Nanobody edits at the active-site face of a Flavobacterium thioredoxin

A valine just ahead of the paired cysteines of the thioredoxin motif was the most distinctive residue of this site, a hydrophobic knob on a surface loop. The target was a thioredoxin family protein from Flavobacterium, possibly a single domain of it, and the binder was a 126-residue nanobody. All structures were computed, and every effect on binding was judged from how a prediction model rated the interface, not measured.

Target sequence: MKSFEQIIHSDKPVLIDFYLPVCAPCEKLATVLDSVKQSLGNRIKVVKVDVERNKALAHAYKVRLVPTVMLFQKGKKLWQQSGMVSSGELLGTILQKSN

Starting nanobody: QVQLQESGGGLVMTGGSLRLSCAVSGRTLSVLSIAWFRQAPGKEREFVSGMFWDNGRTYSADSVKDRFTISRDKTKNTVYLQMNSLKPEDTAVYYCAAYAPPPGSSSGSDMYLIYWGQGTQVTVSS

Computed backbone of the complex, before any changes:
């Protein structure tokens, strides 16, 4: 299985969704991410991270709020946002920030 | 700030029952969800059961959904976890958590901080 480090060093843009269960905006953001994944297909990866099952990772990236989405490519964090983002804004951000 | 205090933990035999309580205080009107988590030795904290505070909708992890029930008493700002048919695998420290917007956030905030209680030990013996 790939480690988190292997995942974010991908040549493709990678969206990391830090979430918890029973979190209404987390559920809404997951729907937005599904829409973006459908639009971009194999051009991106989407990975969901339960912040309590992955406490050390969430701490290392200073995730204090849920949901928090981060965009990575080639091991670098290109962008992040806590709370909601629209699918249009997210698509635009991916195209602007990634290669 | 939201404060949480768990109680009701203890030692129980396999097949037994316990009811955990979580008293919620402080900025209670800000609370949007309440959940129970647990942490066994050497493991990460995992979700057990939770409730959306506005409509009372609940969700439980598959491993407990037939045995554990989350409920609340709105008048006491208290949430309960009824644990039935307990197994040794349920042995853990149980934590209550509240999801609430950061202080000073506008109404309708779409991001949450997580506030934790100190935990209560549940031990299920063979």
């Amino acid at each position: 299985m790939k480690s988190f480090e292997q995942i974010i060093h991908s040549d493709k843009p990678v969206l990391i969704d830090f979430y918890l269960p029973v979190c209404a905006p987390c559920e809404k953001l997951a729907t937005v991410l599904d829409s973006v994944k459908q639009s971009l297909g194999n051009r991106i990866k989407v990975v969901k991270v339960d912040v309590e099952r992955n406490k050390a990772l969430a701490h290392a990236y200073k995730v204090r709020l849920v949901p928090t989405v981060m965009l990575f490519q080639k091991g670098k964090k290109l962008w992040q946002q806590s709370g909601m983002v629209s699918s249009g804004e997210l698509l635009g951000t991916i195209l602007q920030k990634s290669n | 700030q939201v404060q949480l205090q768990e109680s009701g933990g203890g030692l129980v035999m396999t097949g037994g029952s316990l009811r955990l309580s979580c008293a919620v205080s402080g900025r209670t009107l800000s609370v949007l969800s309440i959940a129970w988590f647990r942490q066994a030795p050497g493991k990460e904290r995992e979700f057990v059961s939770g409730m959306f505070w506005d409509n009372g909708r609940t969700y439980s992890a598959d491993s407990v959904k037939d045995r554990f029930t989350i409920s609340r008493d709105k008048t006491k700002n208290t949430v309960y976890l009824q644990m039935n048919s307990l197994k040794p695998e349920d042995t853990a420290v149980y934590y209550c958590a509240a999801y609430a917007p950061p202080p000073g956030s506008s109404s309708g905030s779409d991001m949450y901080l997580i506030y934790w209680g100190q935990g209560t030990q549940v031990t299920v013996s063979s």

Numbering runs sequentially along each chain, with no antibody scheme. In the starting model that valine, target V22, was surrounded by binder S33, F47, F52, Y59 and Y99. CDR3 stretched across target L20, the R64 to V66 loop and S82 to M84, while binder R45 and E46 formed salt bridges with target E52 and R53, respectively. A script chose the edits, each applied to the best design so far, which I call the working design.

The first variant was F52V, in CDR2, where the phenylalanine had rested against target V22, C23 and A24. It ranked far lower than the starting design, and the model could not place the nanobody with confidence. Valine keeps the hydrophobic character but is probably too short to cover that stretch.

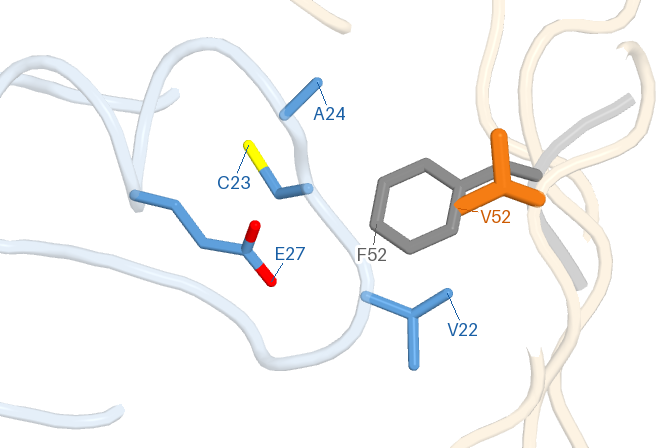
F52V, with the old side chain in gray, the new one in orange and target V22, C23, A24 and E27 in blue. Dashes in these pictures mark polar contacts in a single prediction; the discussion ignores those that don't recur across predictions.

F52Y added a hydroxyl to the same ring over target V22, C23 and A24. Predicted binding was stronger, and this became the working design. The tyrosine gave up the C23 contact but stayed on V22 and A24, and it reached target E27 with a hydrogen bond. A ring tipped with a donor seems well suited to a hydrophobic patch with a carboxylate at its edge.

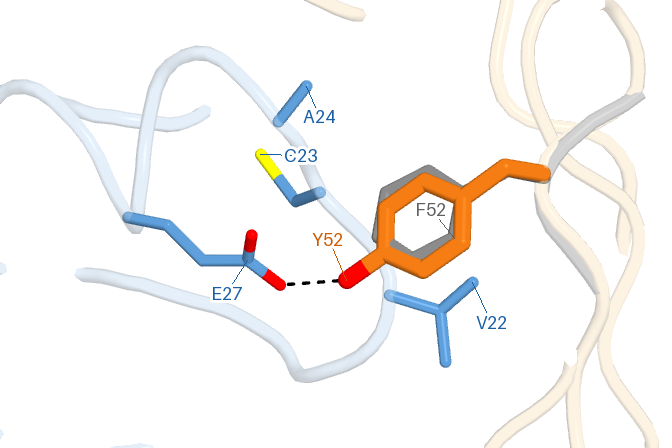
F52Y beside target V22, C23, A24 and E27.

R57H changed another CDR2 residue, an arginine that had formed a salt bridge with target E27. The variant ranked lower and was dropped. Histidine made no lasting contact with the target. Being shorter and mostly uncharged, it presumably could not replace the ion pair.

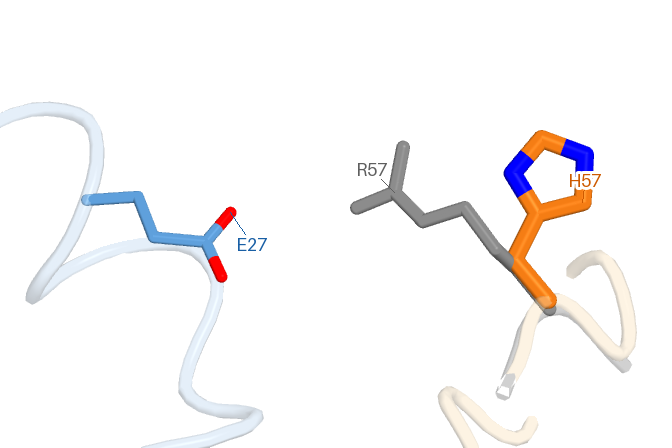
R57H and target E27.

Y52T replaced the tyrosine that lay on target V22 and A24 and hydrogen-bonded to E27. Predicted binding was much weaker, and no reliable arrangement of the complex emerged. Threonine also has a hydroxyl, but carries it close to the backbone, likely too far from E27 and with no ring to cover the valine.

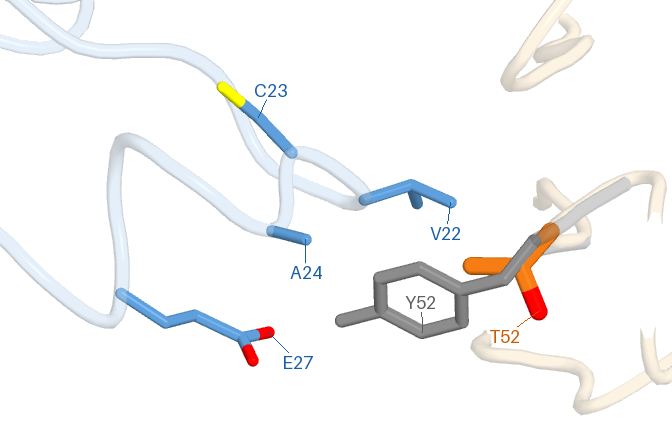
Y52T with target V22, C23, A24 and E27.

In CDR3, L113F enlarged a leucine that touched target L65 in the working design. This one fell far down the ranking. The phenylalanine still touched L65, so the contacts do not explain the drop, though a rigid ring may be awkward to accommodate in this part of the loop.

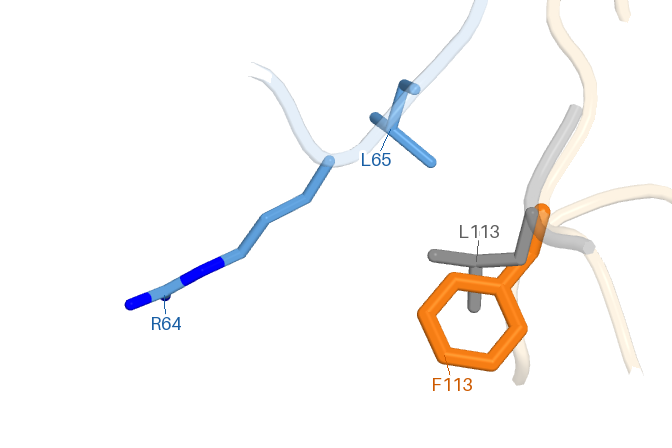
L113F near target R64 and L65.

Y52R put arginine in place of the tyrosine spanning target V22, A24 and E27. The result was much weaker predicted binding, with the nanobody's placement left uncertain. Arginine could in principle pair with E27, but a flexible, charged chain is probably a poor substitute for a flat ring against V22 and A24.

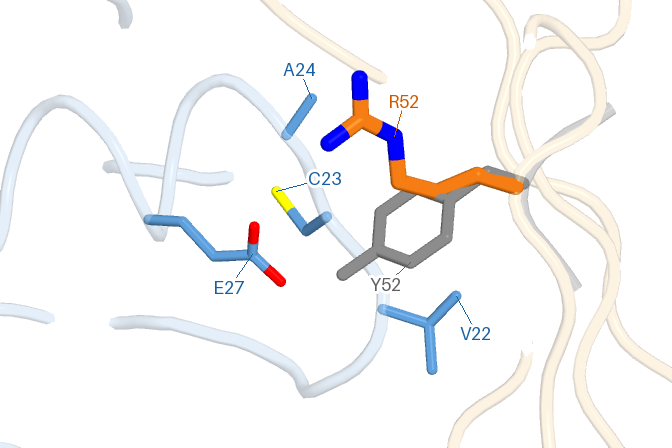
Y52R alongside target V22, C23, A24 and E27.

Y99D altered a CDR3 tyrosine that contacted target L20, V22 and C23 and hydrogen-bonded to the backbone of P21. It ranked far below the working design, and the model found no convincing way to dock it. Aspartate would remove both the ring and the hydroxyl while bringing a charge toward a hydrophobic loop, and any of these could have contributed.

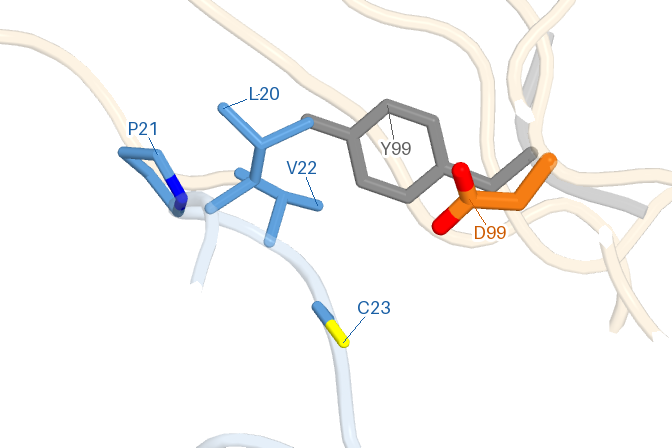
Y99D laid onto the earlier design's pose, with target L20, P21, V22 and C23.

M111R exchanged a CDR3 methionine that lay against target L65 and S82. The variant ranked higher and took over as the working design, now F52Y+M111R. Arginine touched the same residues and made no new salt bridge, leaving the gain without a clear cause. Its long stem may serve as methionine did while its charged tip sits comfortably in water.

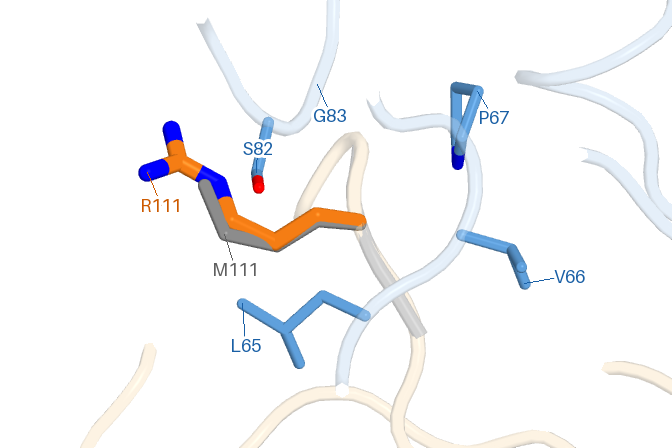
M111R with target L65, V66, P67, S82 and G83.

L32A trimmed a CDR1 leucine that had no consistent contact with the target. Predicted binding came out stronger, so the working design became L32A+F52Y+M111R. The alanine did not engage the target either. Any benefit was presumably indirect, perhaps through the way CDR1 settled and presented binder S33 to target V22.

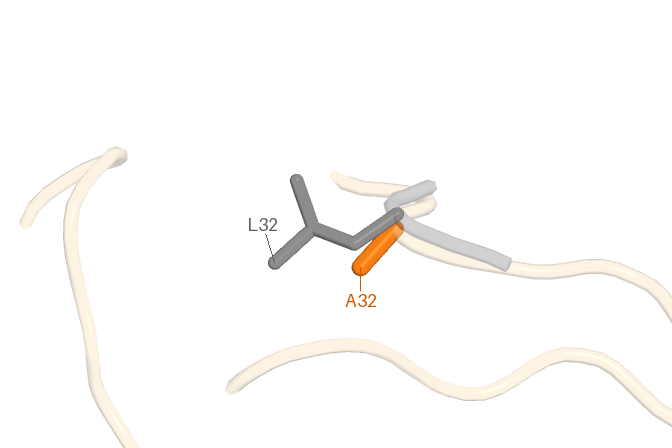
L32A, with no target residue close enough to be drawn.

L113I swapped the leucine, which by then touched both target R64 and L65, for its isomer. The ranking was essentially unchanged, and leucine stayed. Isoleucine only grazed those residues. Taken with L113F, this suggests that the position tolerates a leucine-sized aliphatic group, even a loosely fitted one, more readily than a ring.

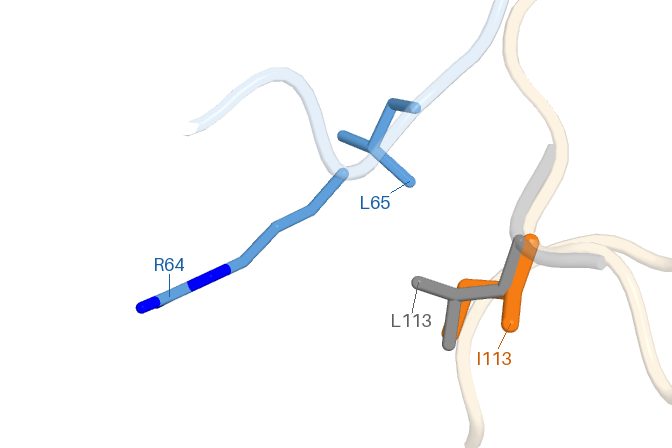
L113I next to target R64 and L65.

I114Y changed the neighboring CDR3 isoleucine, which sat against target L20. Predicted binding weakened sharply. The tyrosine kept L20, reached target V51 and V66 and hydrogen-bonded to the backbone of V63, while binder L113 lost its contact with R64. The larger side chain may have pushed the loop out of position, so that the added contacts cost more than they returned.

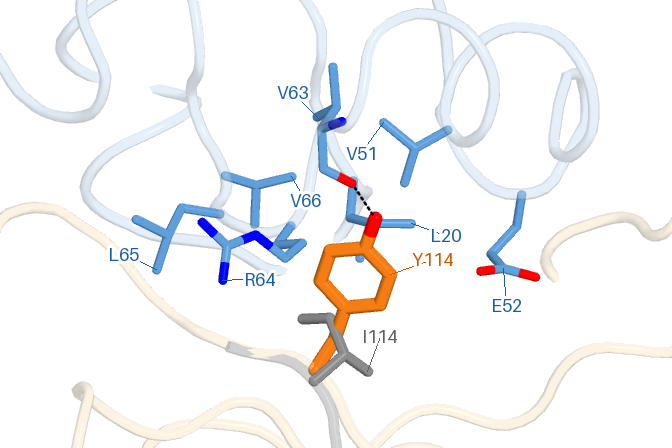
I114Y among target L20, V51, E52, V63, R64, L65 and V66.

Y52E substituted glutamate for the tyrosine that covered target V22 and A24 and bonded to E27. It ranked lower. The new carboxylate sat near the like charge of E27, binder Y99 gained contact with target P21, and binder R45 lost its salt bridge to target E52. Repulsion and the missing ring are plausible causes, although the contacts do not tell us why glutamate did less harm than arginine.

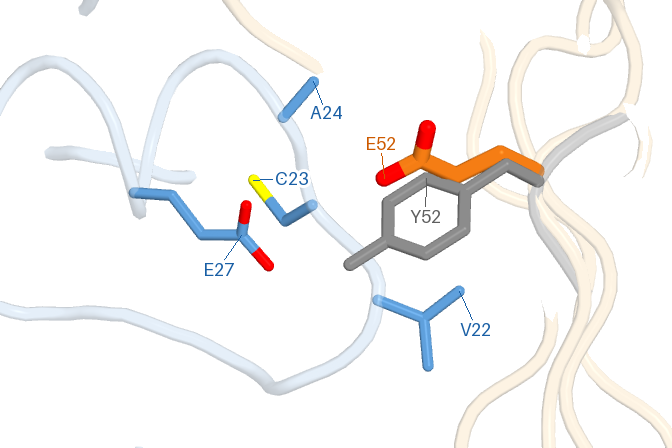
Y52E facing target V22, C23, A24 and E27.

G50F placed a ring on a CDR2 glycine that had only brushed target V22. Predicted binding was far weaker, and the model no longer settled on a trustworthy complex. The absence of a side chain here probably leaves room for the valine and the binder's aromatic residues around it.

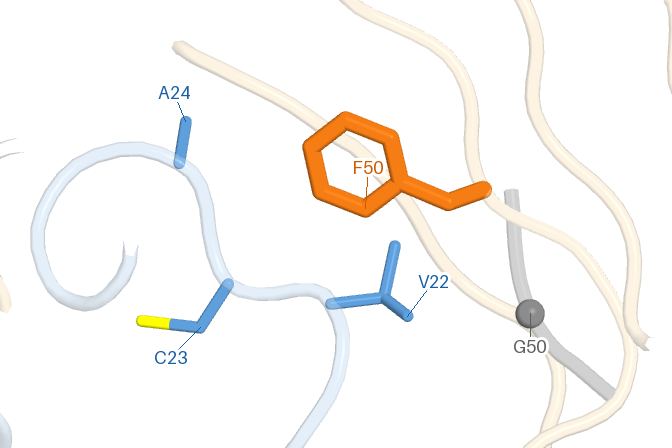
G50F near target V22, C23 and A24.

R111I replaced the arginine lying along target L65 and S82. The variant placed below the working design. Isoleucine kept those contacts and added target G83, but binder L113 came away from R64. A short side chain branched close to the backbone may suit this loop less well than arginine does.

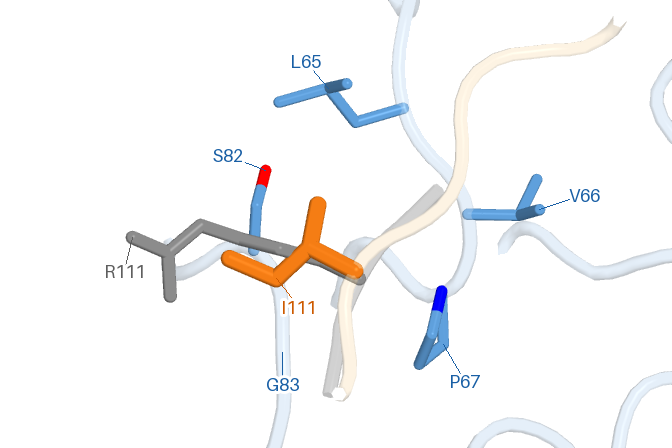
R111I with target L65, V66, P67, S82 and G83.

R111Y put tyrosine in place of that same arginine on target L65 and S82. Predicted binding held about level, and arginine was retained. Tyrosine touched L65, S82 and G83, just as isoleucine had, so the contacts alone do not separate them. A positive charge was evidently unnecessary. What arginine and tyrosine share, and methionine and isoleucine lack, is a long reach ending in a polar group.

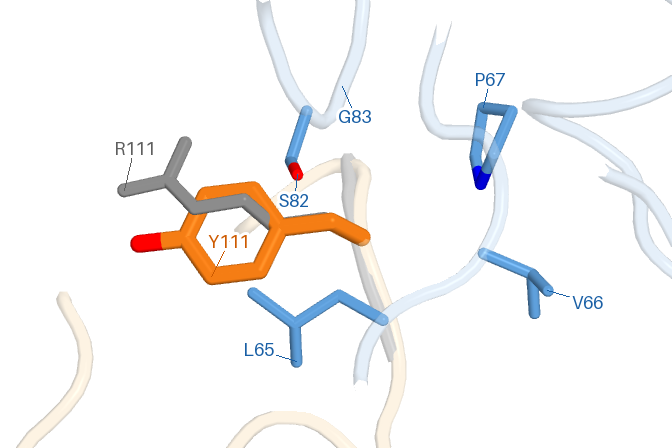
R111Y beside target L65, V66, P67, S82 and G83.

Y52L set leucine where tyrosine had met target V22, A24 and E27. Weaker predicted binding followed. Leucine held only V22, while binder Y59 picked up contact and a hydrogen bond with E27. Binder R45 lost target E52 and ended up near the like charge of K55. Leucine appears to have filled only part of the ring's role, with the nanobody shifting as a result.

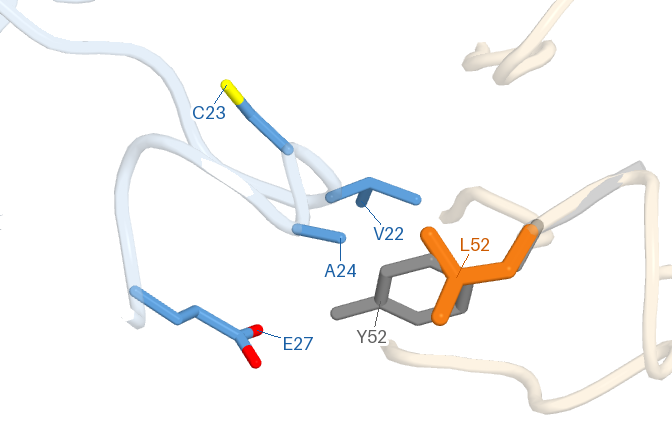
Y52L with target V22, C23, A24 and E27.

M51P introduced proline at a CDR2 methionine that made only glancing contact with target V22. It ranked much lower, with no dependable binding geometry. With so little direct contact to lose, the likely cause was the backbone: proline lacks an amide hydrogen and could distort the strand carrying binder G50 and Y52.

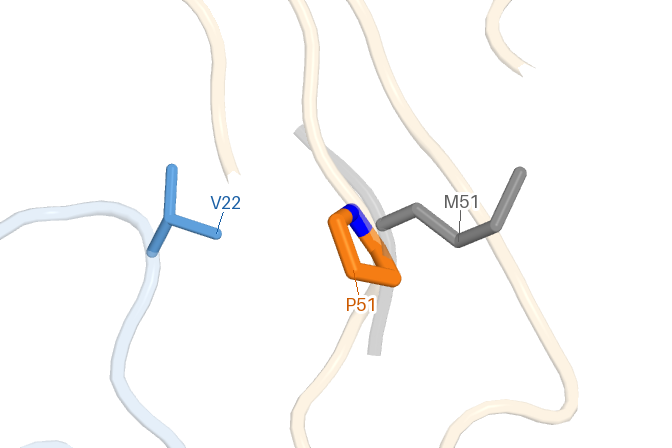
M51P and target V22.

Y52G removed the side chain that had bridged target V22, A24 and E27. Predicted binding dropped steeply. Glycine scarcely reached V22, and binder R45 again lay near target K55. Binder Y59 hydrogen-bonded to E27, but that apparently could not make up for leaving the hydrophobic patch uncovered.

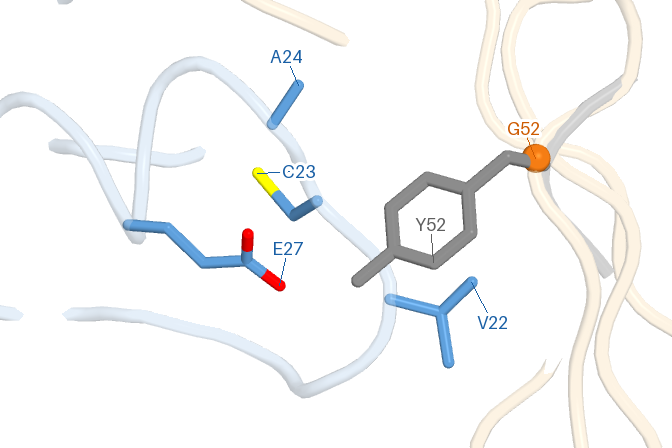
Y52G near target V22, C23, A24 and E27.

The best design overall was L32A+F52Y+M111R. It ranked far above the start, and its interface was predicted with confidence.

Final nanobody: QVQLQESGGGLVMTGGSLRLSCAVSGRTLSVASIAWFRQAPGKEREFVSGMYWDNGRTYSADSVKDRFTISRDKTKNTVYLQMNSLKPEDTAVYYCAAYAPPPGSSSGSDRYLIYWGQGTQVTVSS

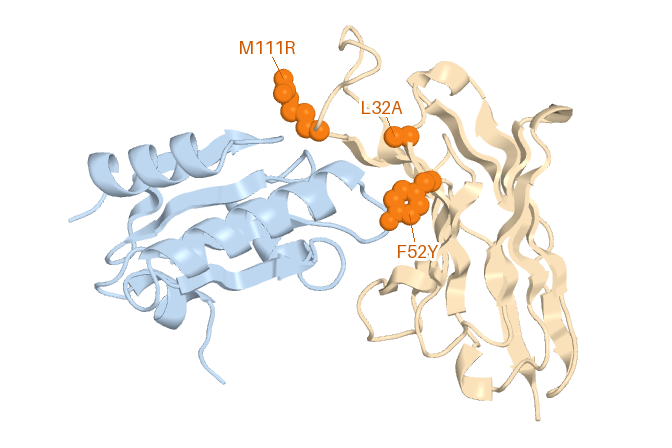
The whole final complex, with the target in pale blue, the binder in pale orange and the side chains that differ from the start as orange spheres.

For this target, the predictions favor an aromatic enclosure around V22 and its neighbors. Binder position 52 did best as tyrosine, covering target V22 and A24 and donating a hydrogen bond to E27, and every nonaromatic replacement lost ground. Y99 is worth keeping against the target's L20 to C23 stretch, along with glycine at binder 50. Arginine was preferred to histidine at binder 57, although its salt bridge to E27 was absent from the final model.

Along CDR3, the predictions favor arginine or tyrosine at 111, leucine or isoleucine at 113, and isoleucine at 114 against target L20. Alanine beat leucine at binder 32, away from the contact surface. The final interface also included hydrogen bonds from binder S33, D110 and Y112 to the backbones of target V22, M84 and V66, plus the salt bridges from binder R45 and E46 to target E52 and R53, though no variant tested these directly. The edits to avoid, by these predictions, are small or charged side chains at 52, aspartate at 99, proline at 51, and bulky rings at 50, 113 or 114, even when a ring adds contacts.